User: What is the target, and where does the binder sit?

Expert: It is a cyclophilin TM1367-like domain-containing protein from an unclassified Devosia. An 86-residue minibinder lies across a surface that mixes hydrophobic and charged side chains. The structures and outcomes here are all computed, and none has been measured.

User: Here is the target: MKLAIGPHTCTIDLLDDAAPQTVRGITRLLPLETVLGHAKFAGEELIFMIPEMFERENIVGSVAPGDVAYYPDRQTICIFYGDIVPFAKVGLVGKVSSGLDTLRRIGPSLWAQPCNITVSLEA

And the starting binder: GFDEEVLKRVLERVADVRAAYESGKLSYAQALWEYIQLKFELTDADPAARKVLFGAFFTTLEDAEKSFEELAELVKSGKIKSKSLQ

This is the structural model for those sequences.
Amino acid sequence: MKLAIGPHTCTIDLLDDAAPQTVRGITRLLPLETVLGHAKFAGEELIFMIPEMFERENIVGSVAPGDVAYYPDRQTICIFYGDIVPFAKVGLVGKVSSGLDTLRRIGPSLWAQPCNITVSLEA
Amino acid sequence: GFDEEVLKRVLERVADVRAAYESGKLSYAQALWEYIQLKFELTDADPAARKVLFGAFFTTLEDAEKSFEELAELVKSGKIKSKSLQ
Repeated sequence: MKLAIGPHTCTIDLLDDAAPQTVRGITRLLPLETVLGHAKFAGEELIFMIPEMFERENIVGSVAPGDVAYYPDRQTICIFYGDIVPFAKVGLVGKVSSGLDTLRRIGPSLWAQPCNITVSLEA
Repeated sequence: GFDEEVLKRVLERVADVRAAYESGKLSYAQALWEYIQLKFELTDADPAARKVLFGAFFTTLEDAEKSFEELAELVKSGKIKSKSLQ
């Protein structure tokens, strides 16, 4: 899964085996145009909404930089790019495979400057 | 619950975001993000608001504003009751 964030790009490997229902559902929604913004709490986390609700799958109690999760209560994809204090248990659905350093650089700016993004399948 | 005072604050916040977008103080993405944050606050605090706003994906400012107006109408008519927006 590829994110186009202005001039920047990152890629996410989706966890087909661990979160098969969520991954299939996300894949059916792509390509998607949405807004990427910064979490107001929980630390170094970027969020975008998806137009689907999935059951809880592959629930974890902790995350690491590069982890990508789905939070069903908000219908959000959460991208953890650094240090995080978990707000709630999340369903791990992916890992950033390229561009984590870019997310670390630009992530703080998204507090004030949320931006339009395109989310697509890797071609 | 979700009474007239809470509803007034929600609608005032929507009007403020629209005004800031129209004046150029907020970009389109910033304004839409403000509406998305308001959705999160309402749906976290209130199951009835969550039920109304579920499936509202806020792809445009107008979509988001329509969803908040629909919520307001349902509350005013008494068709939904809310416990809290905390």

What touches what?

Expert: On the binder's second helix, W33 lies against target V35, G37, I47 and P114, F40 meets target M49, R74 and T76, and D44 forms a salt bridge with target R74. A later binder loop reaches target I50, P51 and M53. Each round mutates the best design so far and is compared with it.

User: Tell me whether K39Y affects how the binder binds the target.

Expert: It doesn't appear to: predicted binding is about the same. On the second helix, the tyrosine ring rests against target M49, as the lysine did. The mutation is not kept.

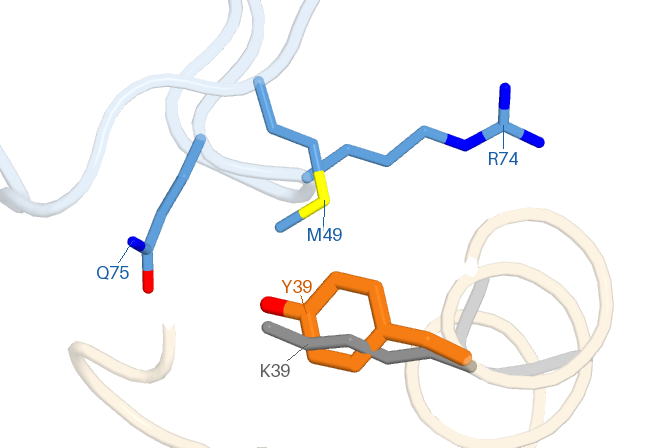
K39Y beside target M49, R74 and Q75, with the old side chain gray, the new one orange and target residues blue, as in every close-up. Only one of the repeated predictions is pictured each time, with dashes for its possible hydrogen bonds; the description keeps to bonds found in a majority of the models.

User: Does F54R reduce binding?

Expert: No, predicted binding holds. Arginine takes over this loop phenylalanine's contact with target M53. Binder Q37 gains a hydrogen bond to target K40, while binder I36 and F40 lose target M49. The starting design stays.

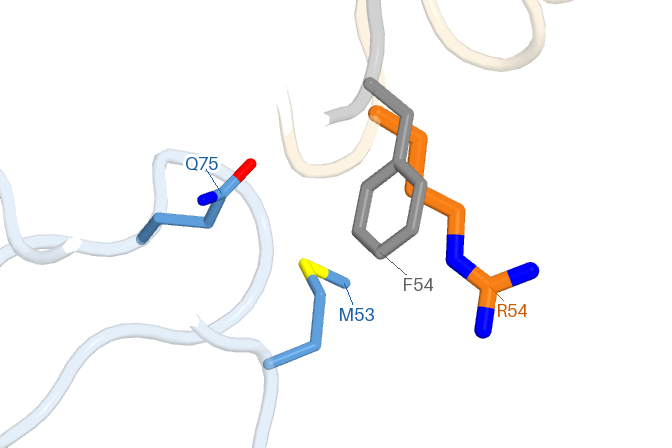
F54R with target M53 and Q75.

User: How would you characterise the impact of Q37I, R50L, A56E and F57R on the bound state?

Expert: It is predicted to be destabilised, so they are dropped. I37 still meets target K40, but L50, on the third helix, only grazes target D73. In the loop, R57 gives up the phenylalanine's hold on target I50 and P51, and E56 brings negative charge near target E52. Lost packing and repulsion could both contribute.

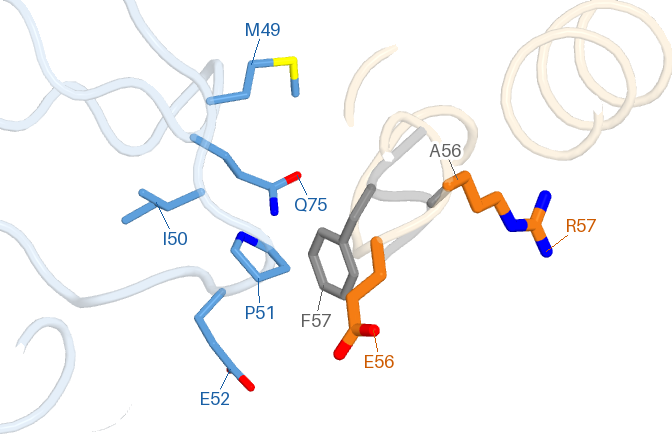
F57R and A56E near target I50, P51 and E52.

User: Tell me whether A29P, K39Y and F57N affect binding.

Expert: They seem to: predicted binding improves, making this the best design so far. On the second helix, P29 adds target N116 to alanine's contact with C115, and Y39 reaches target R74 as well as M49. N57 keeps target P51 but releases I50, while the backbone of binder G55 and A56 now hydrogen-bonds to target Q75. The loop may sit better, though no single mutation can take the credit.

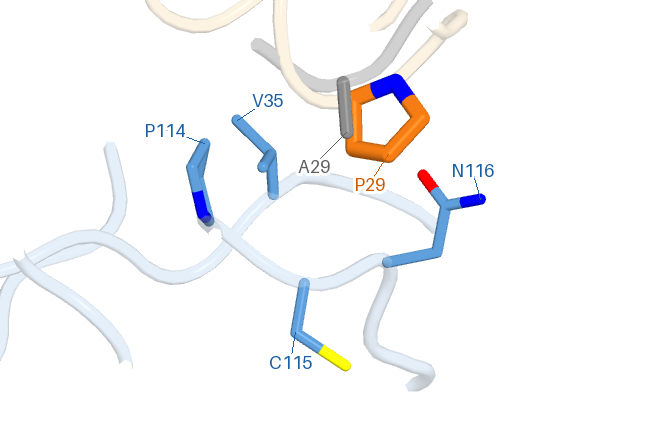
A29P beside target P114, C115 and N116.

User: Do L32M, Y39D, F40I and F54L reduce binding?

Expert: No, predicted binding holds, though the binder shifts. M32 moves from target V35 to M49, D39 largely loses target M49 and R74, I40 meets target F41 and R74, and L54 leaves target M53 for D73 and R74. New contacts may offset the lost ones. None of these is kept.

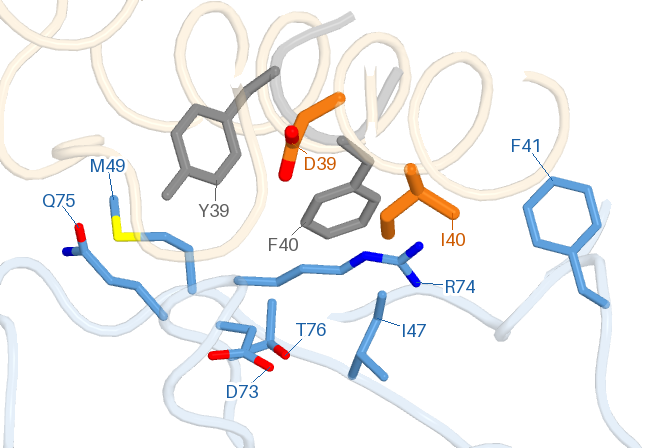
F40I and Y39D among target F41, M49 and R74.

User: What do L32V, W33F, F40D and F58L do to the bound state?

Expert: It is strongly destabilised in the prediction, with no reliable placement of the binder, and they are discarded. Binder L32 and W33 covered target V35, F40 lay against target I47, R74 and T76, and F58 against target M49. Shrinking these side chains and charging position 40 plausibly removes too much hydrophobic surface.

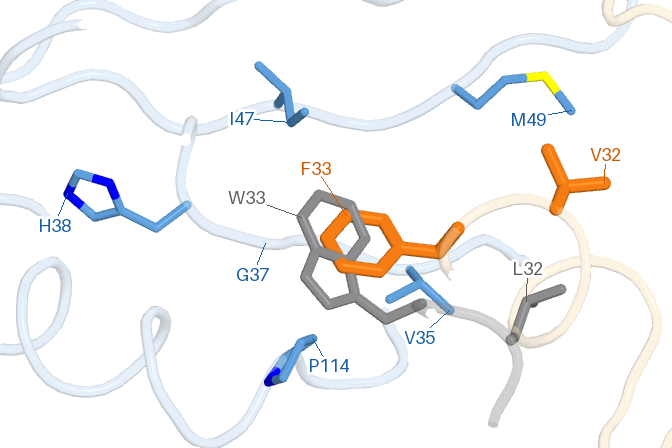
W33F and L32V with target V35, G37 and P114.

User: Tell me whether Y28L affects binding.

Expert: It seems to: predicted binding weakens sharply, so tyrosine stays. Either side chain at this second-helix position only brushes target N116, so direct contacts don't explain it. Binder A56 loses its backbone hydrogen bond to target Q75, which might reflect an indirect effect on the binder's shape.

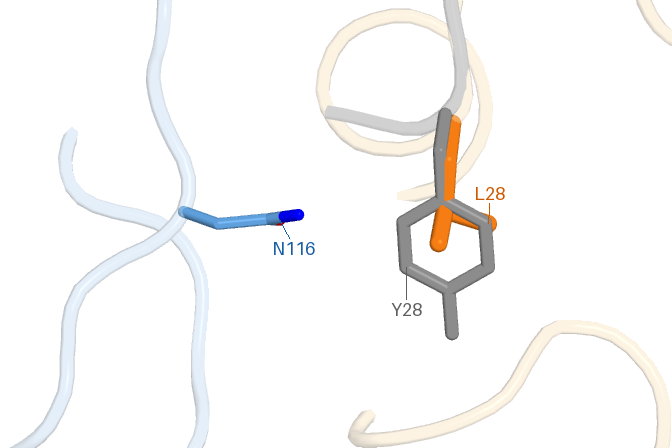
Y28L near target N116.

User: Does F54R reduce binding, now that P29, Y39 and N57 are present?

Expert: No, it increases predicted binding and gives the new best design so far. Arginine keeps the contact with target M53 and adds a salt bridge to target E55. That bridge was absent when the same mutation made little difference in the starting design, so its value probably depends on how the loop sits.

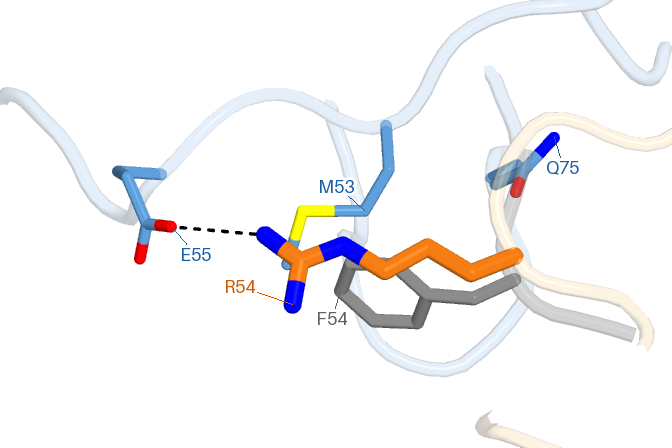
F54R with target M53 and E55.

User: How would you characterise the impact of W33F alone?

Expert: The modelled bound state is greatly destabilised, and no dependable pose emerges. Tryptophan spans target V35, G37, I47 and P114, and the smaller phenyl ring probably cannot fill that space. This mutation could by itself account for the earlier loss with L32V, F40D and F58L. W33 stays.

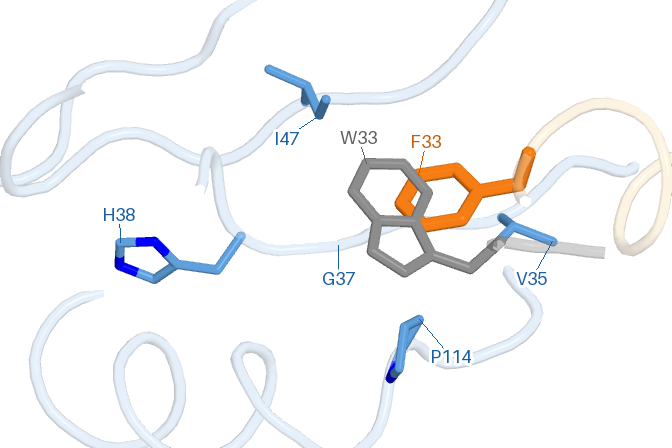
W33F among target V35, G37, I47 and P114.

User: Tell me whether Y28K, R54Y and F58Y affect binding.

Expert: They seem to: predicted binding weakens greatly, and they are set aside. K28 makes no lasting target contact. Y54 keeps target M53 and hydrogen-bonds to the backbone of target P72, but forfeits the salt bridge to E55. Y58 still meets target M49. Losing the bridge and replacing Y28 are both plausible causes.

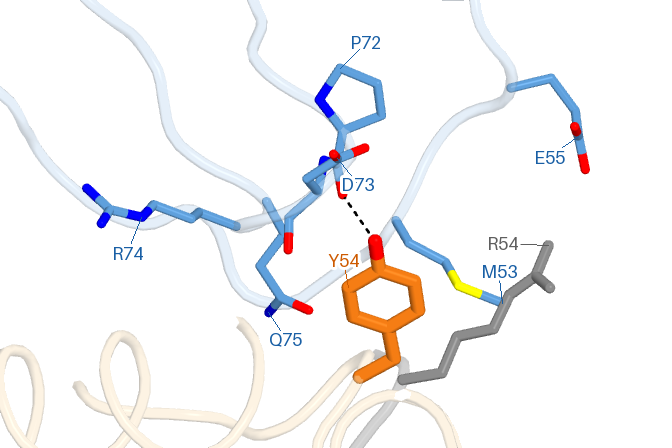
R54Y with target M53, E55 and P72.

User: Do V6L, T43V, S82P and L85N reduce binding?

Expert: No, they increase predicted binding, and this becomes the best design so far. On the second helix, threonine hardly reached target D73 and R74, whereas V43 settles against R74, perhaps suiting the hydrocarbon part of that side chain. Binder R50 also gains packing against target D73. Positions 6, 82 and 85 have no lasting target contact before or after, but could contribute through the fold.

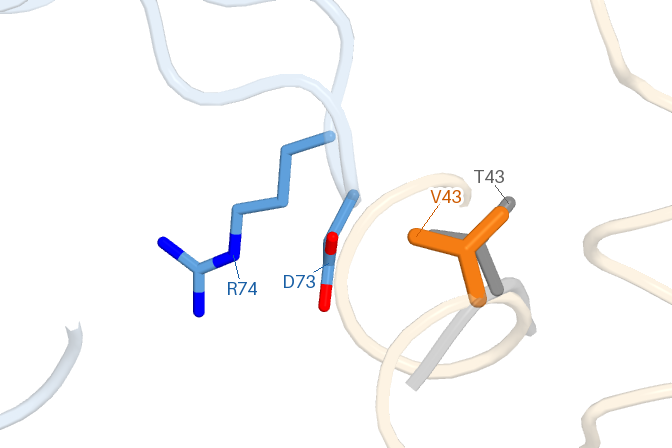
T43V beside target D73 and R74.

User: What is the impact of D44A, R54D and N57L on the bound state?

Expert: It is predicted to be heavily destabilised, so none is kept. A44 loses the salt bridge to target R74, and D54 loses the one to target E55, replacing a complementary charge with a like one. L57 still touches target P51. Binder Y39 and A56 also lose hydrogen bonds to target R74 and Q75. The broken charge pairs are a likely cause, though neither is isolated.

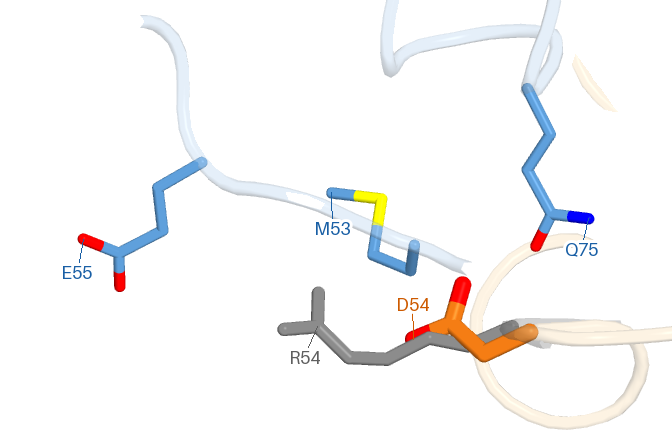
R54D with target M53 and E55.

User: Tell me whether R50K affects binding.

Expert: It doesn't appear to: predicted binding is much the same. From the third helix, lysine lies against target D73 and forms a salt bridge with it, just as arginine does, suggesting either positive side chain serves. R50 stays.

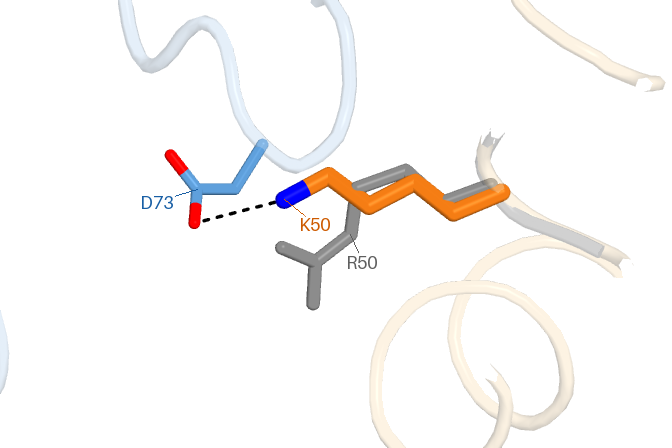
R50K beside target D73.

User: Do Q37T, F40Y, G55L and A56E reduce binding?

Expert: Yes, predicted binding falls a long way, and they are dropped. The shorter T37 loses the hydrogen bond to target K40, while L55 and E56 lose the backbone bonds to target Q75. The binder shifts, and Y40 takes over from binder Y39 in touching target M49 and hydrogen-bonding to the backbone of R74. The loop may lack room for larger side chains.

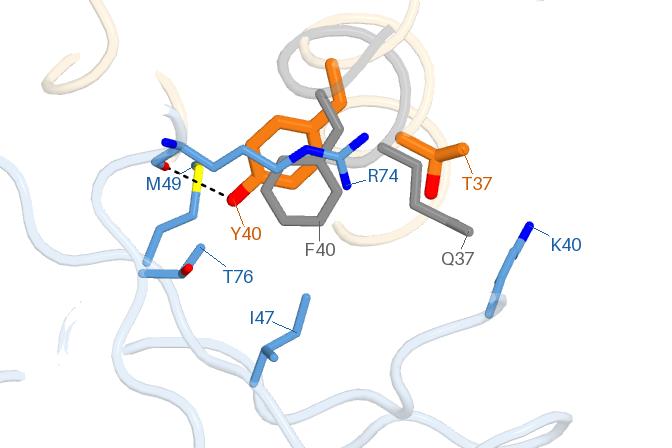
F40Y and Q37T with target K40, M49 and R74.

User: How would you characterise the impact of Q30S, I36K, Q37F and F58R?

Expert: The computed bound state is much less stable, so the design is unchanged. S30 nearly loses target P114, and F37 touches target K40 without glutamine's hydrogen bond. K36 and R58 replace hydrophobic partners of target M49 with charged ones, and R58 scarcely reaches it. That probably suits methionine poorly, but the mutations' shares can't be separated.

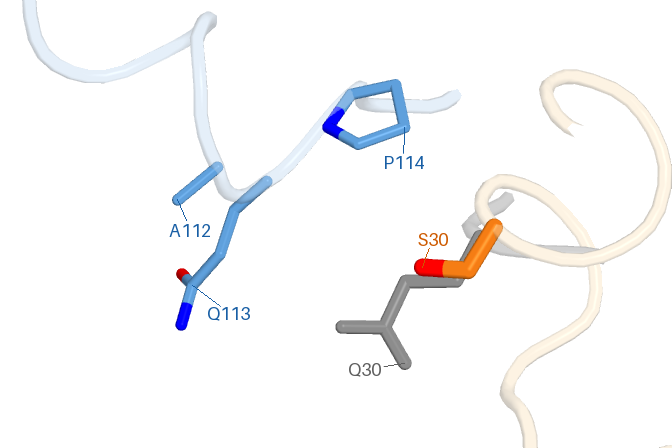
Q30S near target A112, Q113 and P114.

User: Tell me whether F58W affects binding.

Expert: It seems to: predicted binding weakens markedly, so F58 stays. Tryptophan still contacts target M49, and binder Q30 gains a hydrogen bond to the backbone of target A112, but binder A56 loses its backbone bond to target Q75. The larger ring may push the loop out of place.

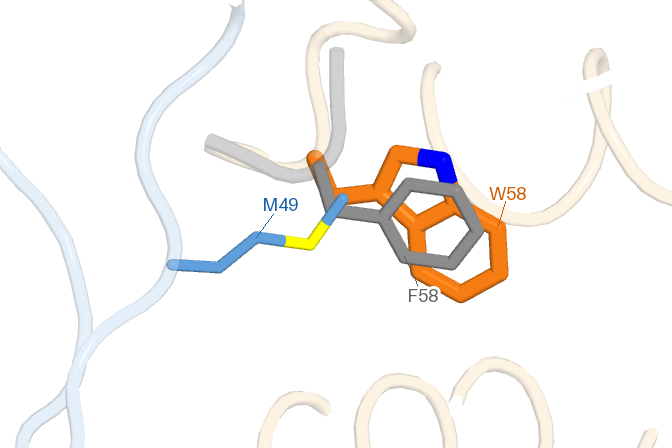
F58W beside target M49.

User: Does A56E alone reduce binding?

Expert: Yes, it greatly reduces predicted binding and is not kept. Glutamate touches target P51 and hydrogen-bonds to target Q75, which alanine bound through its backbone. However, binder R54 loses target M53 and E55, and binder V43 loses target R74. A larger, acidic side chain seems to disturb its neighbours, consistent with both earlier combinations containing A56E.

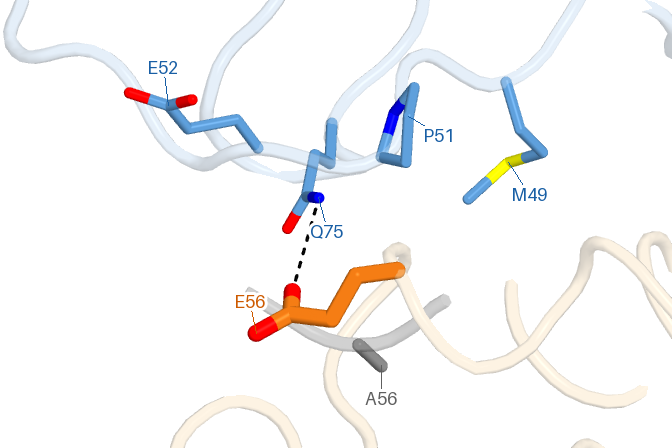
A56E among target P51, E52 and Q75.

User: Which design is best overall?

Expert: The one carrying V6L, A29P, K39Y, T43V, F54R, F57N, S82P and L85N. It is predicted to bind far better than the start, with a confidently modelled interface.

Its sequence is: GFDEELLKRVLERVADVRAAYESGKLSYPQALWEYIQLYFELVDADPAARKVLRGANFTTLEDAEKSFEELAELVKSGKIKPKSNQ

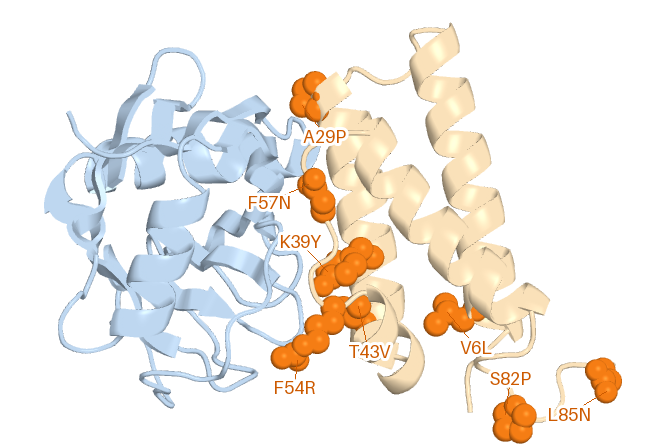
The final complex, with the target pale blue, the binder pale orange and side chains that differ from the start as orange spheres.

User: What does this target want from a binder?

Expert: The predictions favor tryptophan at binder position 33, spanning target V35, G37, I47 and P114, and hydrophobic I36, Y39 and F58 around target M49. Target R74 is surrounded by binder Y39, F40 and V43, with acidic D44 pairing with its charge, though these positions were mostly changed in groups.

They also favor arginine or lysine at binder position 50 for target D73, and arginine at 54 when it can reach target E55. Small residues at 55 and 56 appear to let the loop's backbone hydrogen-bond to target Q75. P29 and N57 belong to an improved combination, but their individual worth is unknown.

The clearest things to avoid, by these predictions, are shrinking W33, enlarging F58 to tryptophan, putting glutamate at 56, and replacing Y28, even though it hardly touches the target.